Residue replacements in a nanobody designed against the ribonuclease P protein component

The target is the ribonuclease P protein component from Gammaproteobacteria: MSLAPNIQQTLNNVAFNSALSGRFTPQDRLLTEHEYSYVFADPIKSADSCYTVLARRSQRTGPRLGVIVSKKNVARATARNRLKRIVRESFRQHKINLPAFDVVVICKKNSARKINKKLFEQLQNHWKFLHNHAQ

The starting nanobody, numbered sequentially along its chain: QVQLQESGGGLVQAGGSLRLSCAASGSLSNVFLMGWYRQAPGKQRELVAAILSDGLKIYANSVKGRFTISRDNAANTVYLQMNSLKPEDTAVYYCNVWQYRNPKYIPDYWGQGTQVTVSS

Predicted complex (target, then binder):
Amino acid sequence: MSLAPNIQQTLNNVAFNSALSGRFTPQDRLLTEHEYSYVFADPIKSADSCYTVLARRSQRTGPRLGVIVSKKNVARATARNRLKRIVRESFRQHKINLPAFDVVVICKKNSARKINKKLFEQLQNHWKFLHNHAQ
Amino acid sequence: QVQLQESGGGLVQAGGSLRLSCAASGSLSNVFLMGWYRQAPGKQRELVAAILSDGLKIYANSVKGRFTISRDNAANTVYLQMNSLKPEDTAVYYCNVWQYRNPKYIPDYWGQGTQVTVSS
Repeated sequence: MSLAPNIQQTLNNVAFNSALSGRFTPQDRLLTEHEYSYVFADPIKSADSCYTVLARRSQRTGPRLGVIVSKKNVARATARNRLKRIVRESFRQHKINLPAFDVVVICKKNSARKINKKLFEQLQNHWKFLHNHAQ
Repeated sequence: QVQLQESGGGLVQAGGSLRLSCAASGSLSNVFLMGWYRQAPGKQRELVAAILSDGLKIYANSVKGRFTISRDNAANTVYLQMNSLKPEDTAVYYCNVWQYRNPKYIPDYWGQGTQVTVSS
């Protein structure tokens, strides 16, 4: 009979490597409906003209991200992909300093009408909001 | 102020079905989310299902495949079709609505709840 794997050591190593590399990996993502429903059940909320950001303290060791961009709000697939890429890149740049929240970012219709610089600026304000609420 | 009224609860045998309705009244604009939560005795309130203004639906794992959330925008009403009910689904079911009051403020509103009891 094999010994149970050291799950805690494995999880710690993955979280450590992800934070130091600045990469956006599968461990950084919210993947399942259960993970999304966990956030929607009891989030703190931060919103502006382009984004609604929902966050709940994670049951894991590092911050994680889910991004929602609906066809109703942003009809073109290329535009939806651009918006997802911007959110993921902003998260990647900031995750070493983010508290361990499970975060859902919902892109509003107005986000498709903004240049990249403005979108990164608004996301940074949301990351600051989350940092302040970890204290 | 938004007021929410749930209806459709009751007693049903296991395997049965119920349809919950939640009618919203008052000034209802800029709705972000309408959803259903439930609370069983001695347990924390949990999300059952939610529908966002863009039509995206979110379900708890325990109800996926058995429950269906839907919304009638003209009637400002959200529904929960509950099929293949189990005793574990016994709870008070609450309607919840999140509304933008301004770009940065998203208060939520709760109904008074409707009892669902599933007998074995």

All structures and outcomes here are computed, and each verdict comes from a predicted interface rather than a laboratory measurement.

1. The first design carries I58W+W98Y. In the starting nanobody, I58 of CDR2 rests on the target's helical S37 and F40, while W98 of CDR3 lies across target F40, P43, K45 and L54. The result is a far poorer predicted binder, and the start remains the incumbent, or best design so far. No reliable complex emerges. Tryptophan may crowd position 58, or tyrosine may cover too little at 98, but the pair cannot separate these explanations.

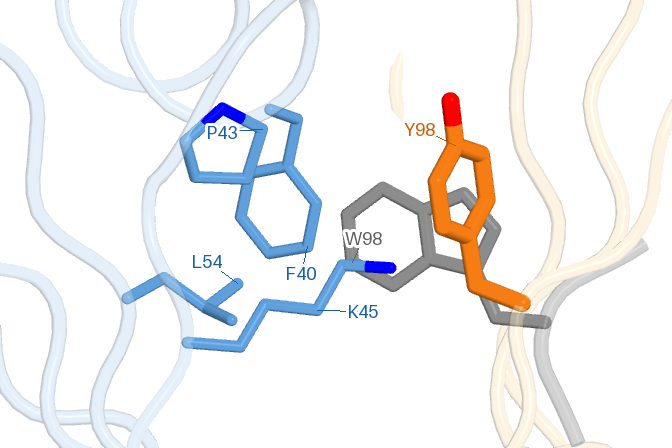
W98Y overlaid on the earlier pose beside target F40, P43, K45 and L54, with the old side chain gray, the new one orange and target residues blue. Here and below, any dashes link polar atoms that lie close in one sampled model; the description keeps to bonds found in a majority of the models.

2. Y100K+D108P alters CDR3. The binder's Y100 hydrogen-bonds to target T52 and leans on target K108, while its D108 only grazes target K45. A large predicted loss follows, and both replacements are dropped. The binding geometry is uncertain, but lysine would bring a positive charge near target K108, and proline could distort the base of the loop.

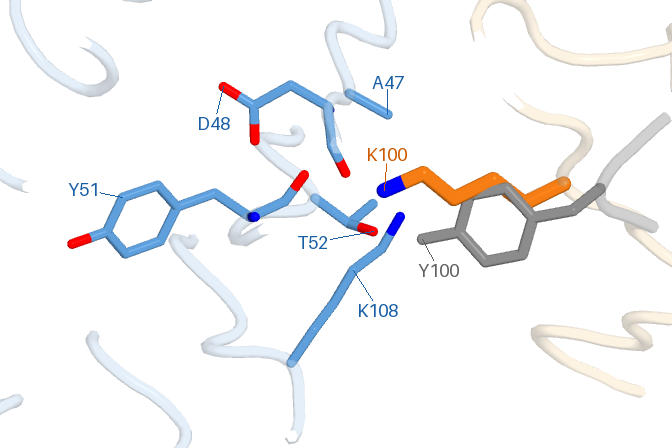
Y100K overlaid on the earlier pose, with target A47, D48, Y51, T52 and K108.

3. Q99K+K104R changes CDR3 residues at the margin of the interface: Q99 has no persistent partner, and K104 brushes target A47. This design is a better predicted binder and becomes the incumbent. The new side chains touch no more than the old ones did, but binder D108 now forms a salt bridge with target K45. The benefit may be indirect, through the way the loop sits, and neither replacement can claim it alone.

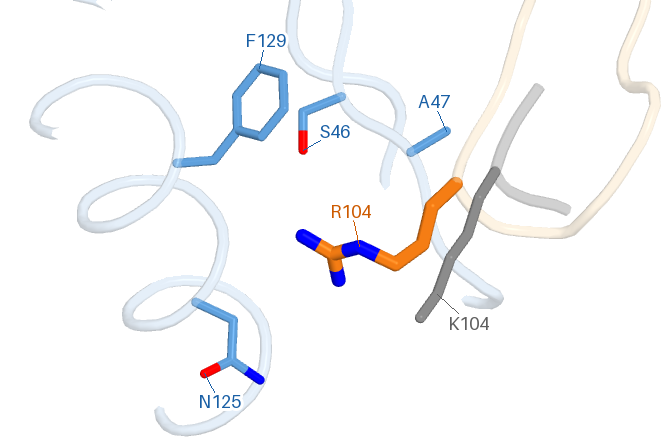
K104R with target S46, A47, N125 and F129.

4. D108T removes the binder carboxylate that pairs with target K45. Predicted binding is essentially unchanged, and the incumbent keeps its aspartate. Threonine hydrogen-bonds to the same lysine, which suggests that a short polar group serves about as well as a charge here.

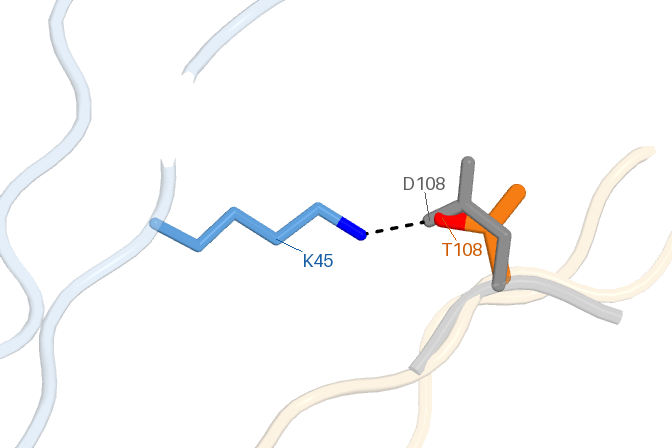
D108T beside target K45.

5. F32I+D108E replaces the CDR1 phenylalanine that lies against target I106 and lengthens the acid paired with target K45. The design is a much poorer predicted binder and is set aside. The model cannot place it with confidence. Isoleucine lacks the flat face of the ring, and glutamate may hold its charge too far out, so either could be responsible.

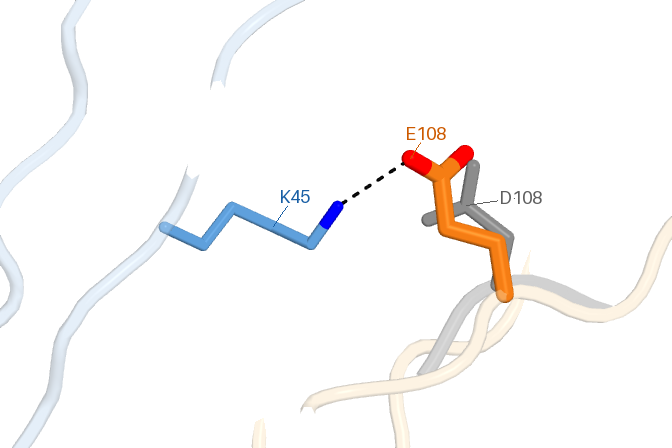
D108E beside target K45.

6. F32L+L33E changes neighbours in CDR1, where F32 meets target I106 and L33 meets target F40. The predicted loss is large, and the incumbent stands. Without a dependable pose the cause is conjecture: leucine offers less surface than phenylalanine, and glutamate would press a charge against the target's nonpolar F40 ring.

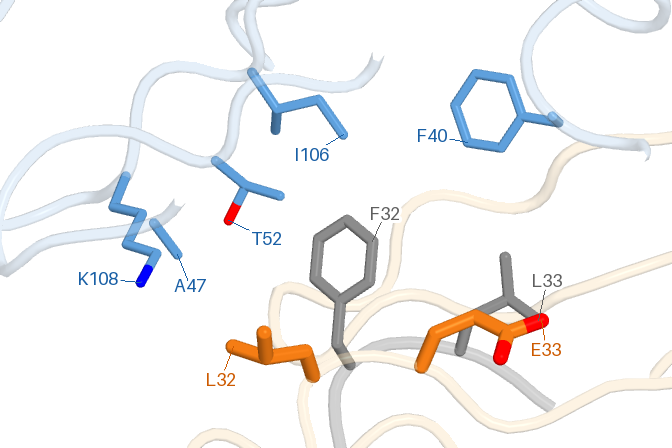
F32L+L33E with target F40, A47, T52, I106 and K108.

7. Y59F+Y100W exchanges tyrosines for other aromatics. Y59 of CDR2 hydrogen-bonds through its backbone to target E33, and Y100 engages target T52 and K108. This is a far poorer predicted binder, with no settled position on the target, and it is discarded. A backbone bond should survive the loss of a side-chain hydroxyl, so suspicion falls more on the bulkier tryptophan, although that replacement is not isolated.

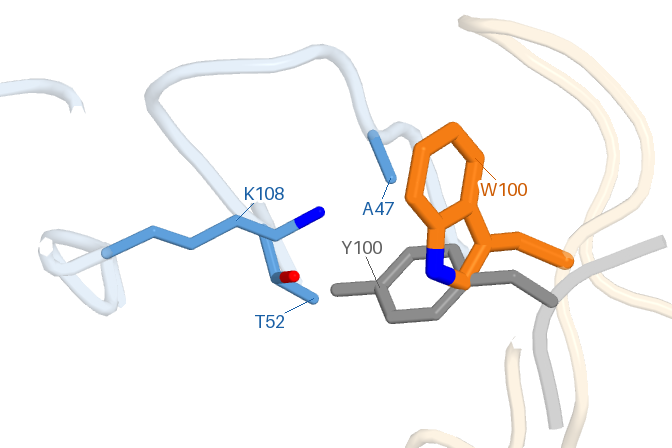
Y100W with target A47, T52 and K108.

8. L52Y+Y100R replaces a CDR2 leucine touching target F40, along with the tyrosine at target T52 and K108. Again the predicted loss is large, and neither change is kept. The complex is too uncertain to read. Arginine, like lysine before it, could be repelled by target K108, while tyrosine may be too large for position 52.

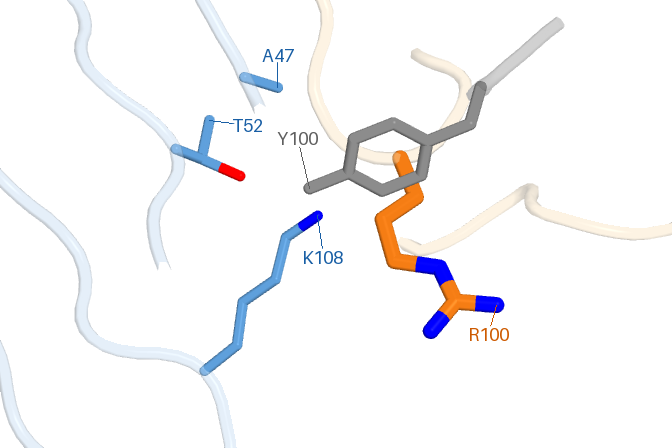
Y100R overlaid on the earlier pose, with target A47, T52 and K108.

9. F32W+L52R enlarges the binder side chains that contact target I106 and F40, respectively. The incumbent survives, as this is a much poorer predicted binder with no credible docking. The indole may not fit where a phenyl ring does, and arginine would put a long, charged group beside a hydrophobic patch.

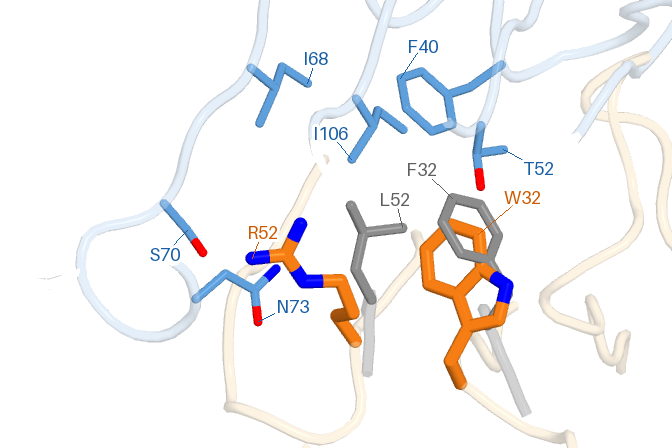
F32W+L52R overlaid on the earlier pose, with target F40, T52, I68, S70, N73 and I106.

10. W98I, made alone, replaces the indole spanning target F40, P43, K45 and L54. It brings a large predicted loss and is rejected. The model finds no convincing arrangement, and this time the cause lies in one position. Hydrophobicity is evidently not enough: the patch seems to need the broad, flat surface of tryptophan, a reading consistent with the earlier design containing W98Y.

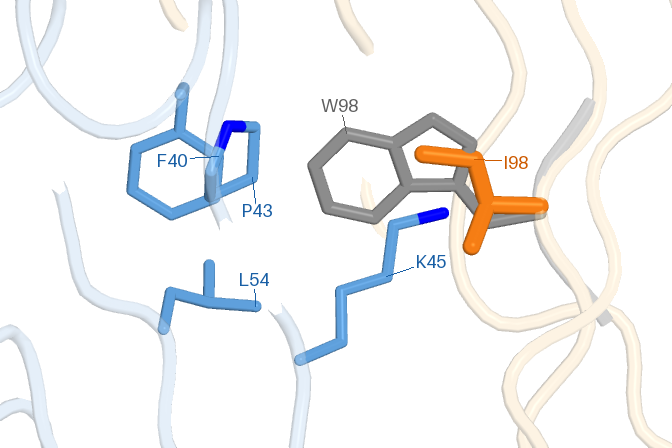
W98I overlaid on the earlier pose, with target F40, P43, K45 and L54.

11. L56E+Y100E puts acids in place of the CDR2 leucine on target I68 and the tyrosine at target T52 and K108. The design is a poorer predicted binder and is not retained. Binder E100 forms a salt bridge with target K108 and touches A47, but loses the bond to T52, while E56 leaves I68 and only skims S70. Binder D54 trades its packing on target K72 for packing and a hydrogen bond with N73, and binder I58 loses target S37. The new ion pair apparently cannot repay what is surrendered.

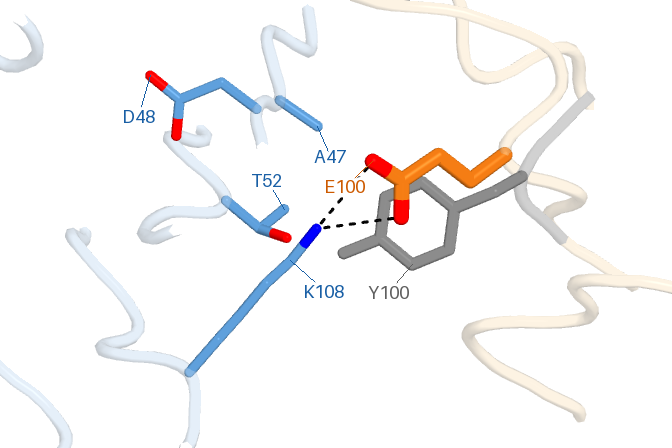
Y100E with target A47, D48, T52 and K108.

12. I58L+Y59T alters the CDR2 segment facing the target helix, where I58 touches S37 and F40 and the Y59 backbone bonds to E33. The prediction is about level with the incumbent, which stays. Binder L58 keeps target F40 but not S37, and binder K64 no longer packs against target E33. T59 preserves the backbone bond, as expected of an interaction that needs no particular side chain.

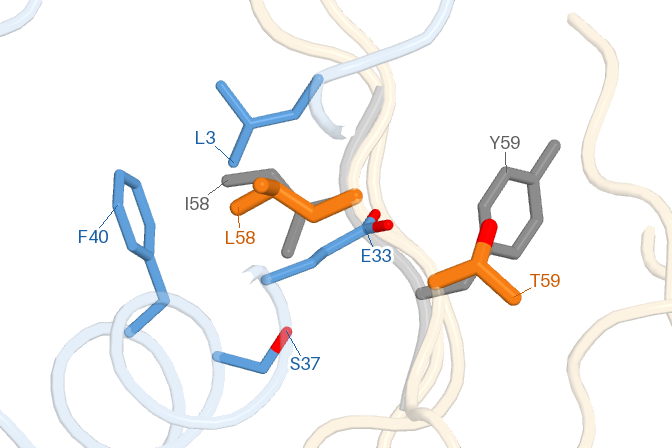
I58L+Y59T with target L3, E33, S37 and F40.

13. F32G removes the binder side chain that rests on target I106. The outcome is a far poorer predicted binder, which is not carried forward. No trustworthy pose remains. Glycine probably leaves a gap and loosens CDR1, and this isolated replacement makes it plausible that losing F32 also contributed to the losses in designs 5, 6 and 9.

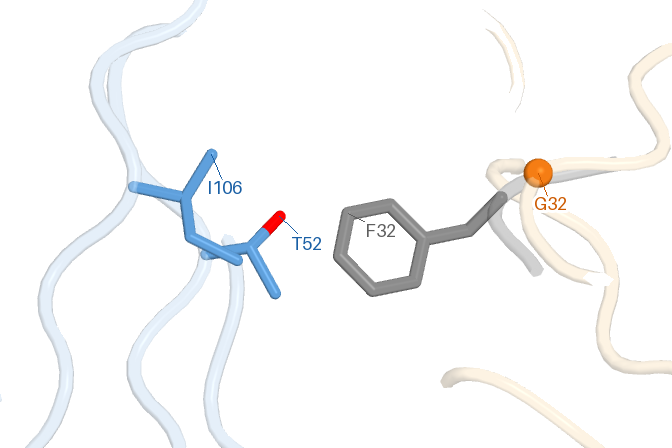
F32G overlaid on the earlier pose, with target T52 and I106.

14. Y59A+Y100F trims the residue whose backbone bonds to target E33 and removes the hydroxyl from the tyrosine at target T52 and K108. A predicted loss results, leaving the incumbent in place. Binder A59 keeps its backbone bond, and F100 lies against target A47 and K108 but no longer bonds to T52. The missing hydroxyl is the likelier cause, although alanine might also weaken support for CDR2.

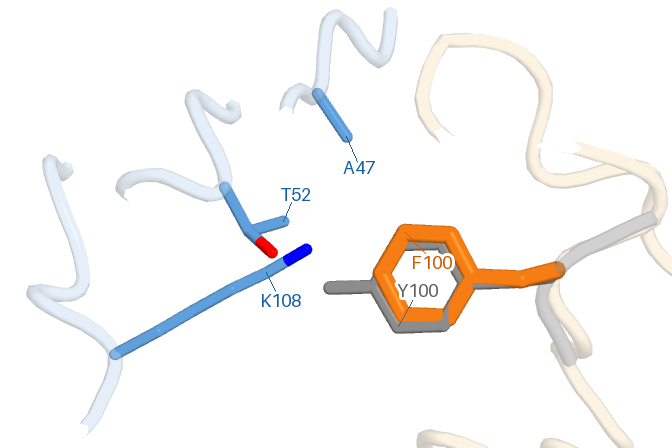
Y100F with target A47, T52 and K108.

15. P103D+P107E replaces prolines in CDR3. P103 makes a backbone-to-backbone hydrogen bond with target D48, and P107 has only fleeting contact with target K45. The pair yields a predicted gain and becomes the incumbent. Binder D103 keeps the D48 bond, packs against target S49 and adds a backbone hydrogen bond to target K108. E107 finds no lasting partner, and binder I106 loses its backbone bond to target K45. Removing the prolines may let the loop settle differently, and the added negative charge may suit the nearby target lysines, but the replacements share the credit.

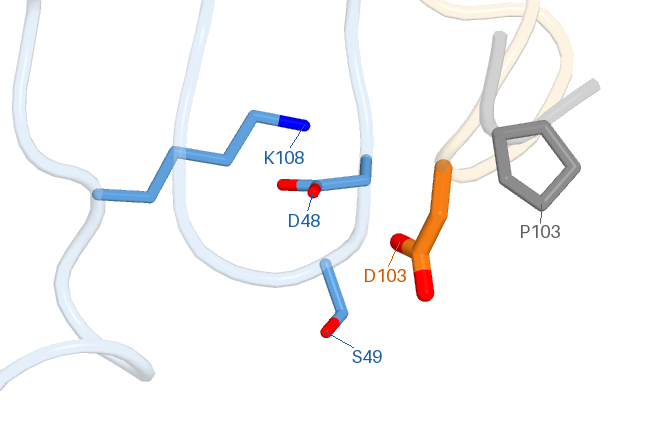
P103D with target D48, S49 and K108.

16. R104K restores the original lysine where the binder's arginine lightly touches target A47. There is no appreciable predicted change, so R104 stays. Lysine makes the same glancing contact. Binder D103 gains packing on target D48 but loses its bond to target K108, and binder L52 slips off target F40. Either basic residue seems adequate at 104, hinting that Q99K mattered more in design 3, though the surrounding loop has since changed.

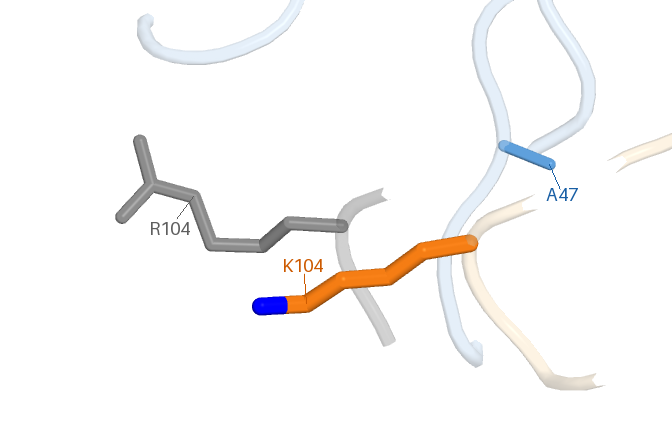
R104K beside target A47.

17. L33Y places an aromatic ring where the CDR1 leucine meets target F40. This design is a better predicted binder and takes over as the incumbent. Y33 still packs against F40, while binder F32 leaves target I106 and is found against target T52. The contacts do not fully explain the gain, but ring-against-ring packing plausibly suits F40 better than leucine does, and better than the glutamate of design 6.

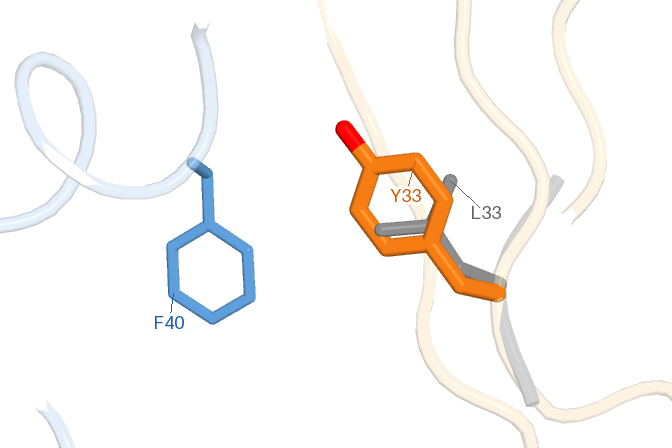
L33Y beside target F40.

The best design overall carries L33Y+Q99K+P103D+K104R+P107E. It is a far better predicted binder than the start, and its interface is modelled with confidence: QVQLQESGGGLVQAGGSLRLSCAASGSLSNVFYMGWYRQAPGKQRELVAAILSDGLKIYANSVKGRFTISRDNAANTVYLQMNSLKPEDTAVYYCNVWKYRNDRYIEDYWGQGTQVTVSS

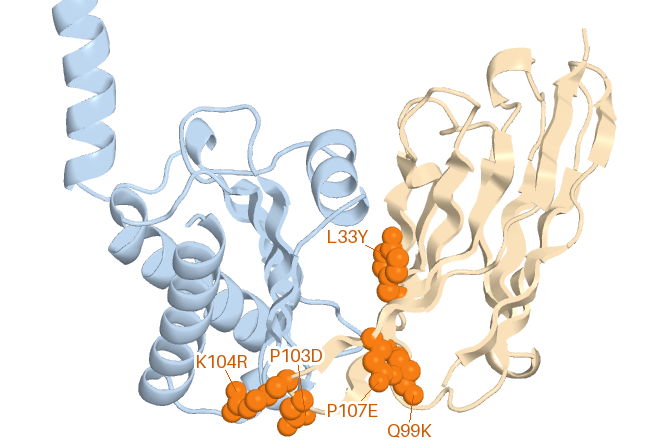
The final complex, with the target pale blue, the binder pale orange and side chains that differ from the start shown as orange spheres.

The predictions favor a binder that surrounds target F40 with aromatic and aliphatic groups. Binder W98 covers it together with target P43, K45 and L54, and tyrosine is preferred to leucine at binder position 33. Binder I58, for which leucine appears acceptable, and framework L47 also pack there, while framework Y37 bonds to the F40 backbone. Phenylalanine is favored at binder position 32, and tyrosine at 100, where the ring meets target K108 and the hydroxyl can reach target T52. The evidence is most direct for W98, F32 and Y33, whose positions were changed singly.

Around this core, the predictions favor polar contacts. Binder D108 pairs with target K45, though threonine does about as well, and D103 follows the target loop at D48 and S49 in a CDR3 freed of its prolines at 103 and 107. Binder D54 bonds to target S70, and target E33 is held by K64 and the backbone of residue 59. Position 104 accepts lysine or arginine.

The changes to avoid, on these predictions, are shrinking the binder's W98 or F32 and replacing its Y100. Charges at the hydrophobic positions 33, 52 and 56, larger rings at 32, 52 and 58, and proline or glutamate at 108 also accompany predicted losses, though always alongside another replacement that may share the blame.